# Minibinder design review: histidine utilization repressor

Target, the histidine utilization repressor: MVSIHQRIFEDIETRIMAGVWQPGHRIPFEHELVHEYQCSRMTVNKALSALAQRGMITRRRKVGSFVASRQIDRTVMDIQDISTEAELAGHDHSYRILRRKIERLDAATAARLGEPTGADILRLHCLHTVDGKPNALERRIIMLAMVPSARTESFALVPPGKWLLDMVPWSKARHVIRAVSADAATARLLETERGKACLTLIRQTWQSSRTVTYVEIIHPGDRFQFAGDFHPTERGIPDQPPRRSAS

Starting binder: MTYEEIAKLAGLENEDPQVLAAVEAQFARFQQAMEQYPGDPEMTVRLMRMLGRQQVQKTLRQSGGDFEFAKKVARFHRAAIEEYQEEVRRQ

The predicted pose of the binder on its target:
Amino acid sequence: MVSIHQRIFEDIETRIMAGVWQPGHRIPFEHELVHEYQCSRMTVNKALSALAQRGMITRRRKVGSFVASRQIDRTVMDIQDISTEAELAGHDHSYRILRRKIERLDAATAARLGEPTGADILRLHCLHTVDGKPNALERRIIMLAMVPSARTESFALVPPGKWLLDMVPWSKARHVIRAVSADAATARLLETERGKACLTLIRQTWQSSRTVTYVEIIHPGDRFQFAGDFHPTERGIPDQPPRRSAS
Amino acid sequence: MTYEEIAKLAGLENEDPQVLAAVEAQFARFQQAMEQYPGDPEMTVRLMRMLGRQQVQKTLRQSGGDFEFAKKVARFHRAAIEEYQEEVRRQ
Repeated sequence: MVSIHQRIFEDIETRIMAGVWQPGHRIPFEHELVHEYQCSRMTVNKALSALAQRGMITRRRKVGSFVASRQIDRTVMDIQDISTEAELAGHDHSYRILRRKIERLDAATAARLGEPTGADILRLHCLHTVDGKPNALERRIIMLAMVPSARTESFALVPPGKWLLDMVPWSKARHVIRAVSADAATARLLETERGKACLTLIRQTWQSSRTVTYVEIIHPGDRFQFAGDFHPTERGIPDQPPRRSAS
Repeated sequence: MTYEEIAKLAGLENEDPQVLAAVEAQFARFQQAMEQYPGDPEMTVRLMRMLGRQQVQKTLRQSGGDFEFAKKVARFHRAAIEEYQEEVRRQ
């Protein structure tokens, strides 16, 4: 039989791990937990302290406790990785690396990113499949000076986007969403027709003012949309981040 | 570490076959993770945590919201990470 404080700990831990409570979600107040679990405030505090010690929640004076989140600059819409979005929506996700090459950054791209020409990069092209259908074509570069471990990373266990977001330090990202028409190569890979209207996510990610990664992800417009719910209760932080979804 | 050691630490030795199948699959993934970054325990723990979250999410979805099942998987995951960290500390 599990003690009450262990039960509180495991209930909260599991909600966090399962994604039921997202980073930044408010943990019920101590008095609410006391009522729910029919226990003392000391018992609740013991469980919350254990969660905080493991870095799963953070406590803010006079405001409450929250699911721990990365320290990031939230200047643009927080869009989750395609694999994470598919799994949360109950869809099967798979991916295939189409191209992987270490090369030197060309002058035009260097200027666009504000990075040195000739920097070592890892170039990746990846096809994402959701429920057996092509869903996204990813074209990515990773700055190897900032992410040396990417040089030997196979991405066998975790796709590049999720790996970079969850495994590598970063502090800021910028998203641009743009409509484009599919060229012949894109249409073939995505199993759609040439000229098809597509949504493209362009993301640059930084750590301490240096680029970590740059990616362009193109989705067929009839199989994908960006959606999110916002409430007027936050300091510019939505209750739930916008999601990519298959239709 | 071994699967049997972690299952014992998590109190799952005599569980339903569905629970045992899920945590055995998770342990196989942890073994792969522990080999992915030789000499880098911080990256290994980050990967194990990511894989653990994926398994808990999958369990909750595939079981139709069986939260108690998901808690058992989370407990196994925590025991595995803690044992890995203890083994690293002893080196």

All structures and binding effects described here were computed, and none has been tested experimentally.

## Binder helices 3 and 4 along the target's N-terminal helix

With Q32→E + L60→Y + R61→K + A74→V in the binder, predicted binding got better, and this candidate became the baseline. L60 had only grazed target A18 and V20, whereas Y60 rested against them. V74 extended alanine's contact with target M17 to E13 and T14. K61 reached target L88 and A89 as well as G90, and E32 stayed against target L157. Fuller packing plausibly helped, though no substitution was tested alone.

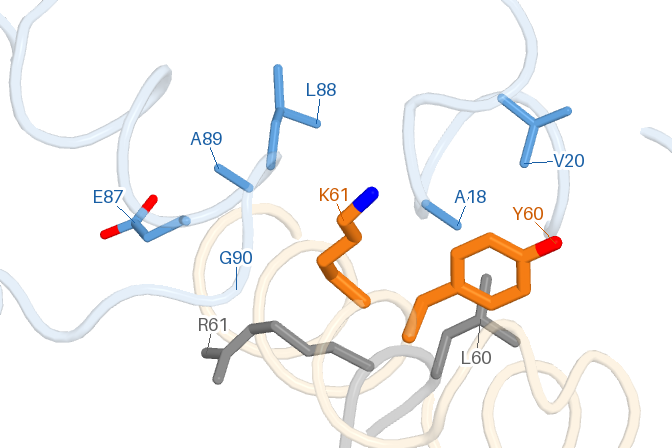
Binder R61→K and L60→Y near target A18, V20 and E87 to G90, with old side chains gray, new ones orange and target residues blue. Dashes in these pictures mark polar contacts in a single prediction; only those that persist from model to model count as bonds in the text.

R78→Y likely made a poorer binder than the baseline and was dropped. Arginine had lain against target F9 and formed salt bridges with E10 and E13, while tyrosine merely leaned on E13. This acidic patch appeared to suit arginine's long, charged side chain better than a neutral ring.

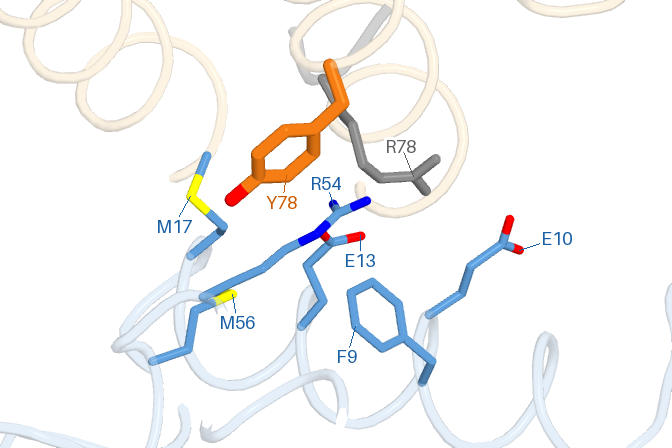
Binder R78→Y with target F9, E10, E13 and R54.

After Q54→A + E82→D, the binder was predicted to hold the target more tightly, giving a new baseline. A54 gave up glutamine's hydrogen bond and packing with target E87. The shorter D82 kept the salt bridge to target R54, which binder R78 now also touched. These contacts did not clearly explain the gain.

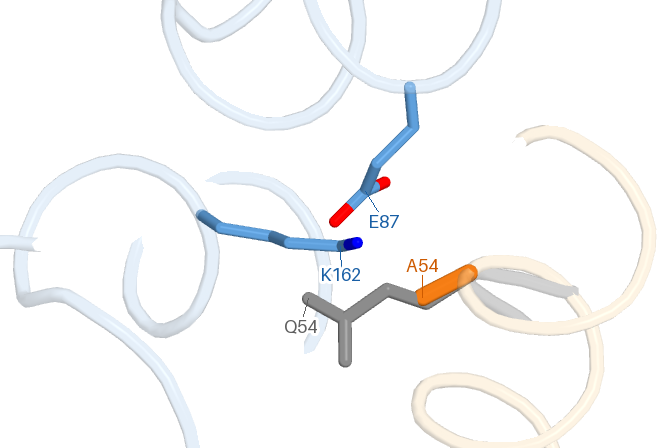
Binder Q54→A with target E87 and K162.

Next, Q36→K + M43→Q + R75→K + R78→N was examined. Modeled binding was greatly diminished, and the baseline stood. K36 gained a salt bridge to target E153, and Q43 stayed on target M167. However, K75 lost the bridge to target E10, and N78 offered only a hydrogen bond to target E13 in place of arginine's charge pairing and packing. Binder D82 also lost its bridge to target R54. The collapse of this charged network was the likeliest cause.

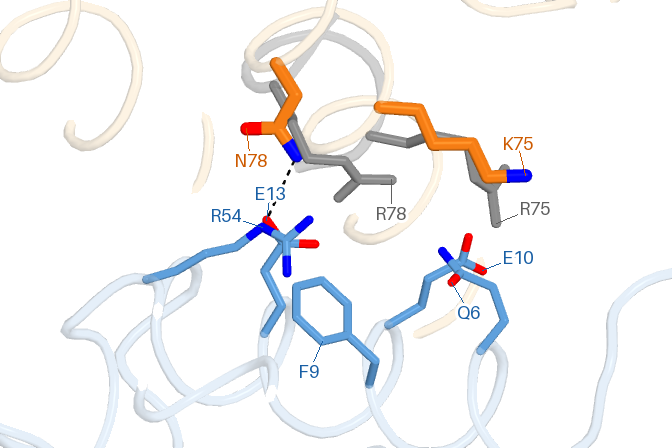
Binder R78→N and R75→K with target Q6, F9, E10, E13 and R54.

Applied to the baseline, V56→E + K61→N + F67→Q was predicted to be severely detrimental and was discarded. V56 had covered target M17 and A18, and F67 had covered target D11, T14 and R15. Neither polar replacement found a lasting partner, and the binder shifted, although N61 hydrogen-bonded to the backbone of target L88. This face of the target helix seemed to need nonpolar cover.

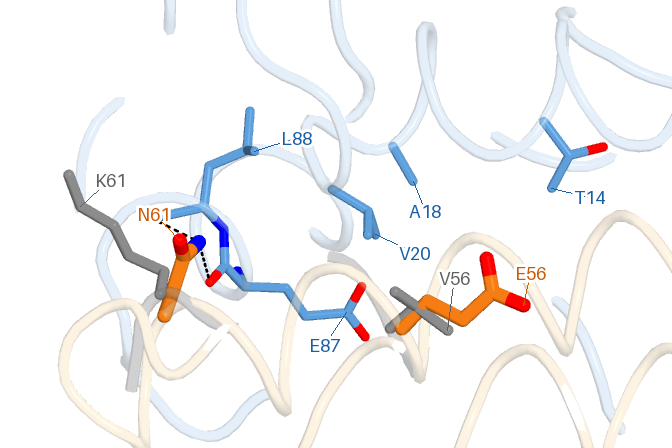
Binder K61→N and V56→E with target T14, A18, V20, E87 and L88, the old binder overlaid on the new pose.

## Around target M167, and binder positions off the interface

The computed effect of M43→K on binding was neutral, so methionine stayed. Lysine lay against target M167 as methionine had, probably using its long hydrocarbon stem.

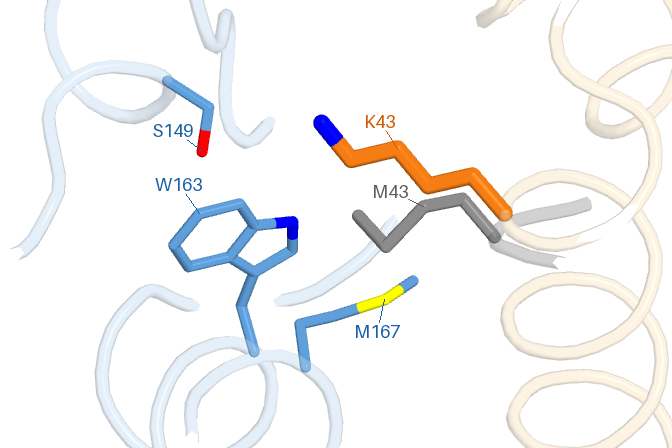
Binder M43→K with target S149, W163 and M167.

As for F69→L, predicted binding stayed where it was, as did the baseline. Neither side chain made sustained contact with the target.

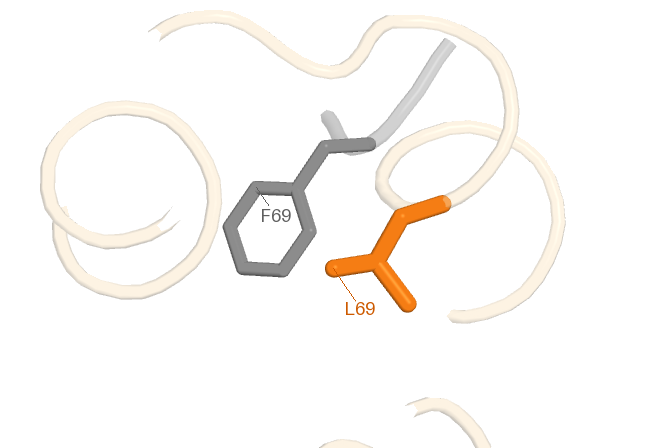
Binder F69→L, with no target residue near enough to draw.

D16→S + L20→Q + R46→A likely made a better binder and was carried forward. Binder positions 16 and 20 did not engage the target before or after. On helix 3, A46 kept the contact with target M167 but lost arginine's hydrogen bond to the backbone of target D166. The contacts left the improvement unexplained.

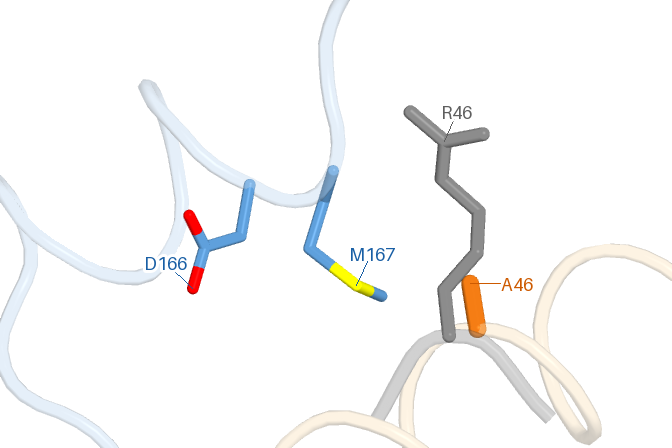
Binder R46→A with target D166 and M167.

## Between target M17 and the loops at M146 and P169

After V23→I + R53→E, the binder was expected to hold on about as tightly as the baseline, which was retained. Position 23 remained off the interface. E53 preserved arginine's contact with target M17 and added a salt bridge to target R70. The binder repositioned, its Y37 leaving target W163 and M167 for the backbone of M146, so gains and losses may have canceled.

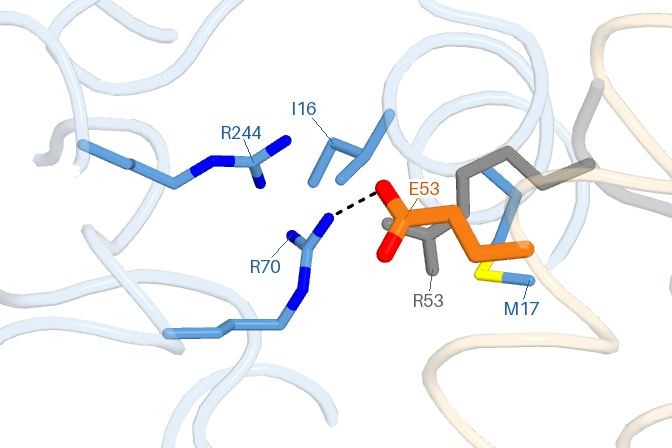
Binder R53→E with target I16, M17, R70 and R244.

The next candidate carried M43→S + V74→L. Predicted binding was sharply diminished, and neither substitution was kept. S43 lost methionine's contact with target M167, while L74 touched target E13, T14 and M17 just as valine had. The binder again moved. Serine may have been too small or leucine too bulky, but the paired change could not separate these explanations.

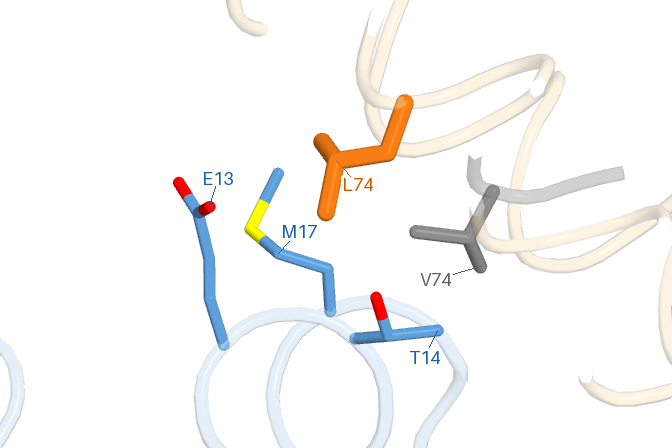
Binder V74→L with target E13, T14 and M17.

Applied alone, M50→R was predicted to be beneficial and entered the baseline. Methionine had sat against target V158, K162, D166 and M167. Arginine instead hydrogen-bonded to the backbone of target L165 and D166 and lay along D166, V168 and P169. The binder resettled with its Y37 against target M146 and P148. Carbonyls exposed at the end of a helix are good partners for arginine, which may have outweighed repulsion from nearby target R70.

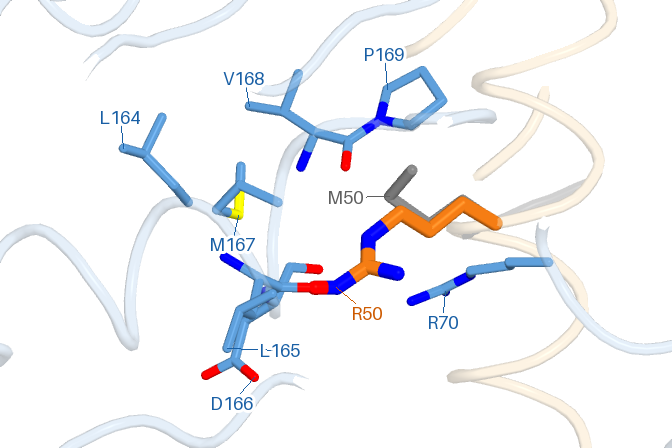
Binder M50→R with target R70 and L164 to P169, the old binder overlaid on the new pose.

## The surfaces at target R15, P169 and M146

The modeled effect of Y37→L + A46→T + F67→Y was a reduction in binding, so the candidate was set aside. L37 touched target P169 but surrendered tyrosine's packing with M146 and P148 and its backbone hydrogen bond. T46 remained on target P169. Y67 contacted target R15 and V20, leaving D11 and T14. Either change to an aromatic residue could have been responsible.

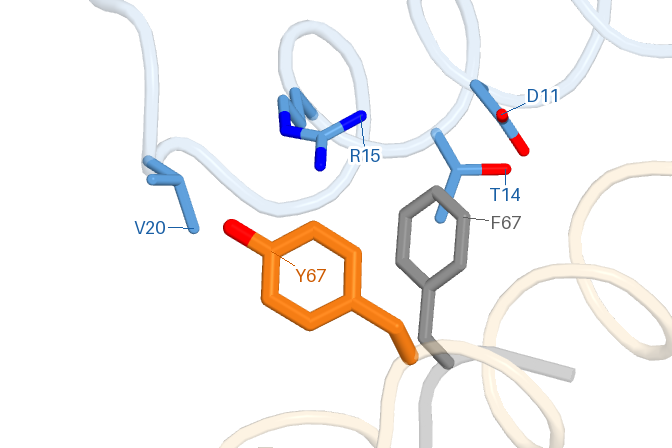
Binder F67→Y with target D11, T14, R15 and V20.

With Q26→L + L47→Y + R50→M + D82→E, predicted binding got worse, and the baseline held. Position 26 stayed clear of the target, Y47 remained on target P169, and E82 still paired with target R54, although binder R78 lost touch with that residue. M50 lay against target M167, V168 and P169 without arginine's backbone hydrogen bonds, a loss consistent with the earlier advantage of R50.

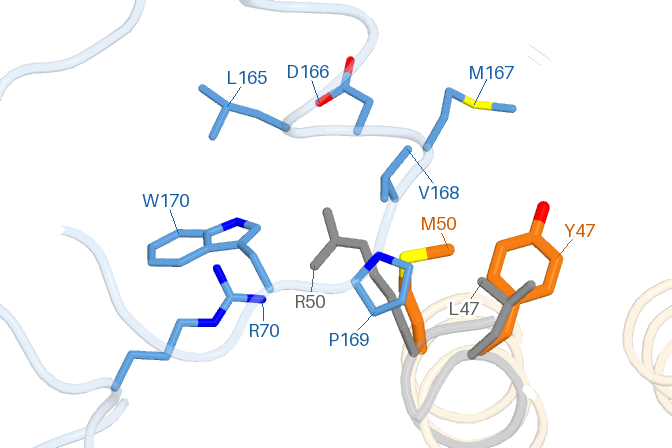
Binder R50→M and L47→Y with target R70 and L165 to W170.

F67→L + A70→E likely gave a poorer binder and was not adopted. L67 retained target R15 but no longer spanned D11 and T14, while E70, like alanine, only brushed target T14. Binder E68 also came close to the similarly charged target D11. Reduced coverage and repulsion could each have contributed.

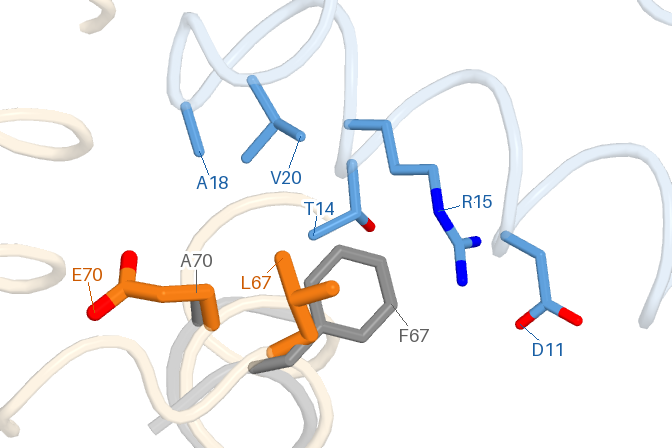
Binder F67→L and A70→E with target D11, T14, R15, A18 and V20.

After M43→L, the modeled hold on the target was about as tight as before, and the baseline was unchanged. Leucine took over methionine's contacts with target M146 and Q207, as might be expected of a similarly sized nonpolar residue.

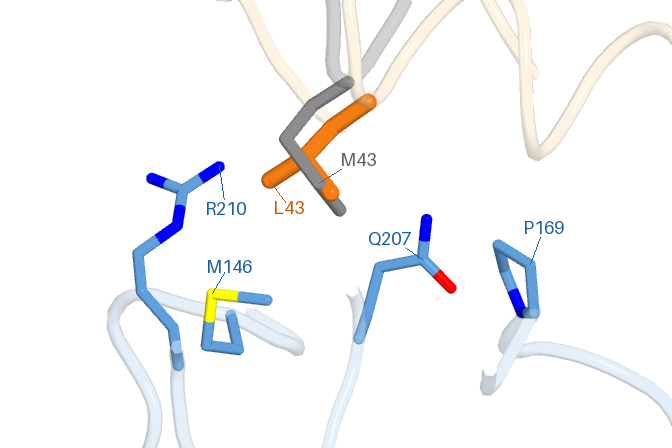
Binder M43→L with target M146, P169, Q207 and R210.

## The acidic face at target E10, D11 and E13

When K71→M + R78→K was examined, predicted binding was greatly diminished, and the candidate was rejected. K71 had formed a salt bridge with target D11, and R78 with target E10 and E13. The altered binder could not be placed reliably, so its contacts were unknown. Methionine removed a charge and lysine lacked arginine's broad hydrogen-bonding head, either of which might have mattered.

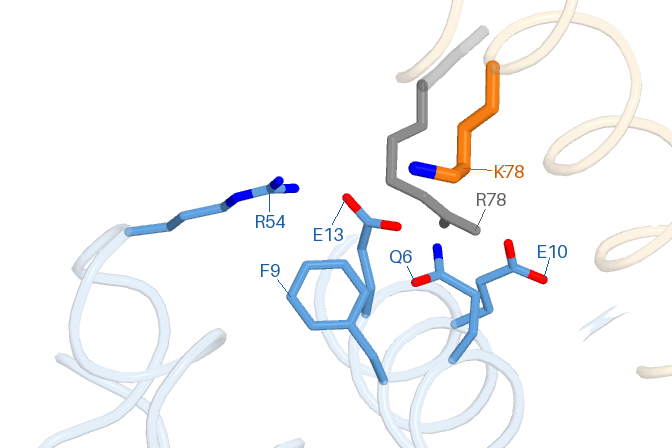
Binder R78→K with target Q6, F9, E10, E13 and R54.

## The whole interface

The best design was the baseline established by M50→R. It carried D16→S + L20→Q + Q32→E + R46→A + M50→R + Q54→A + L60→Y + R61→K + A74→V + E82→D and was predicted to bind far better than the start, with a confidently modeled interface.

Final binder: MTYEEIAKLAGLENESPQVQAAVEAQFARFQEAMEQYPGDPEMTVALMRRLGRAQVQKTYKQSGGDFEFAKKVVRFHRAAIDEYQEEVRRQ

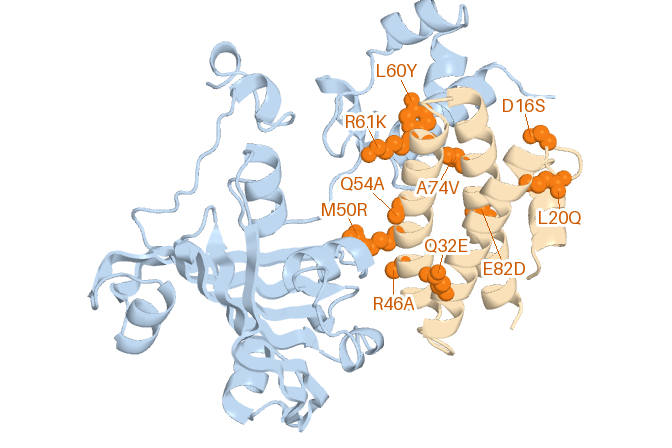
The final complex, with the target pale blue, the binder pale orange and side chains that differ from the start as orange spheres.

The predictions favored complementary charges on binder helix 4: K71, R75 and R78 facing target D11, E10 and E13, and an acidic residue at 82 facing target R54. Of these, only R78 was tested alone, and every candidate that replaced it fared worse. Beside them, the models preferred nonpolar or aromatic cover from binder V56, Y60, F67 and V74 over target T14, M17, A18 and V20.

On binder helix 3, the clearest predicted preference was for arginine at 50, donating hydrogen bonds to the backbone of target L165 and D166. Nearby, binder Y37 supplied a ring and a hydroxyl at target M146, while position 43 tolerated lysine in the earlier pose and leucine in the later one.

The predictions argued against replacing binder R78 or returning to methionine at 50. Less conclusively, because the substitutions came in groups, they also disfavored replacing Y37 or F67, putting an acid at 56, removing the charge at 71, and combining serine at 43 with leucine at 74.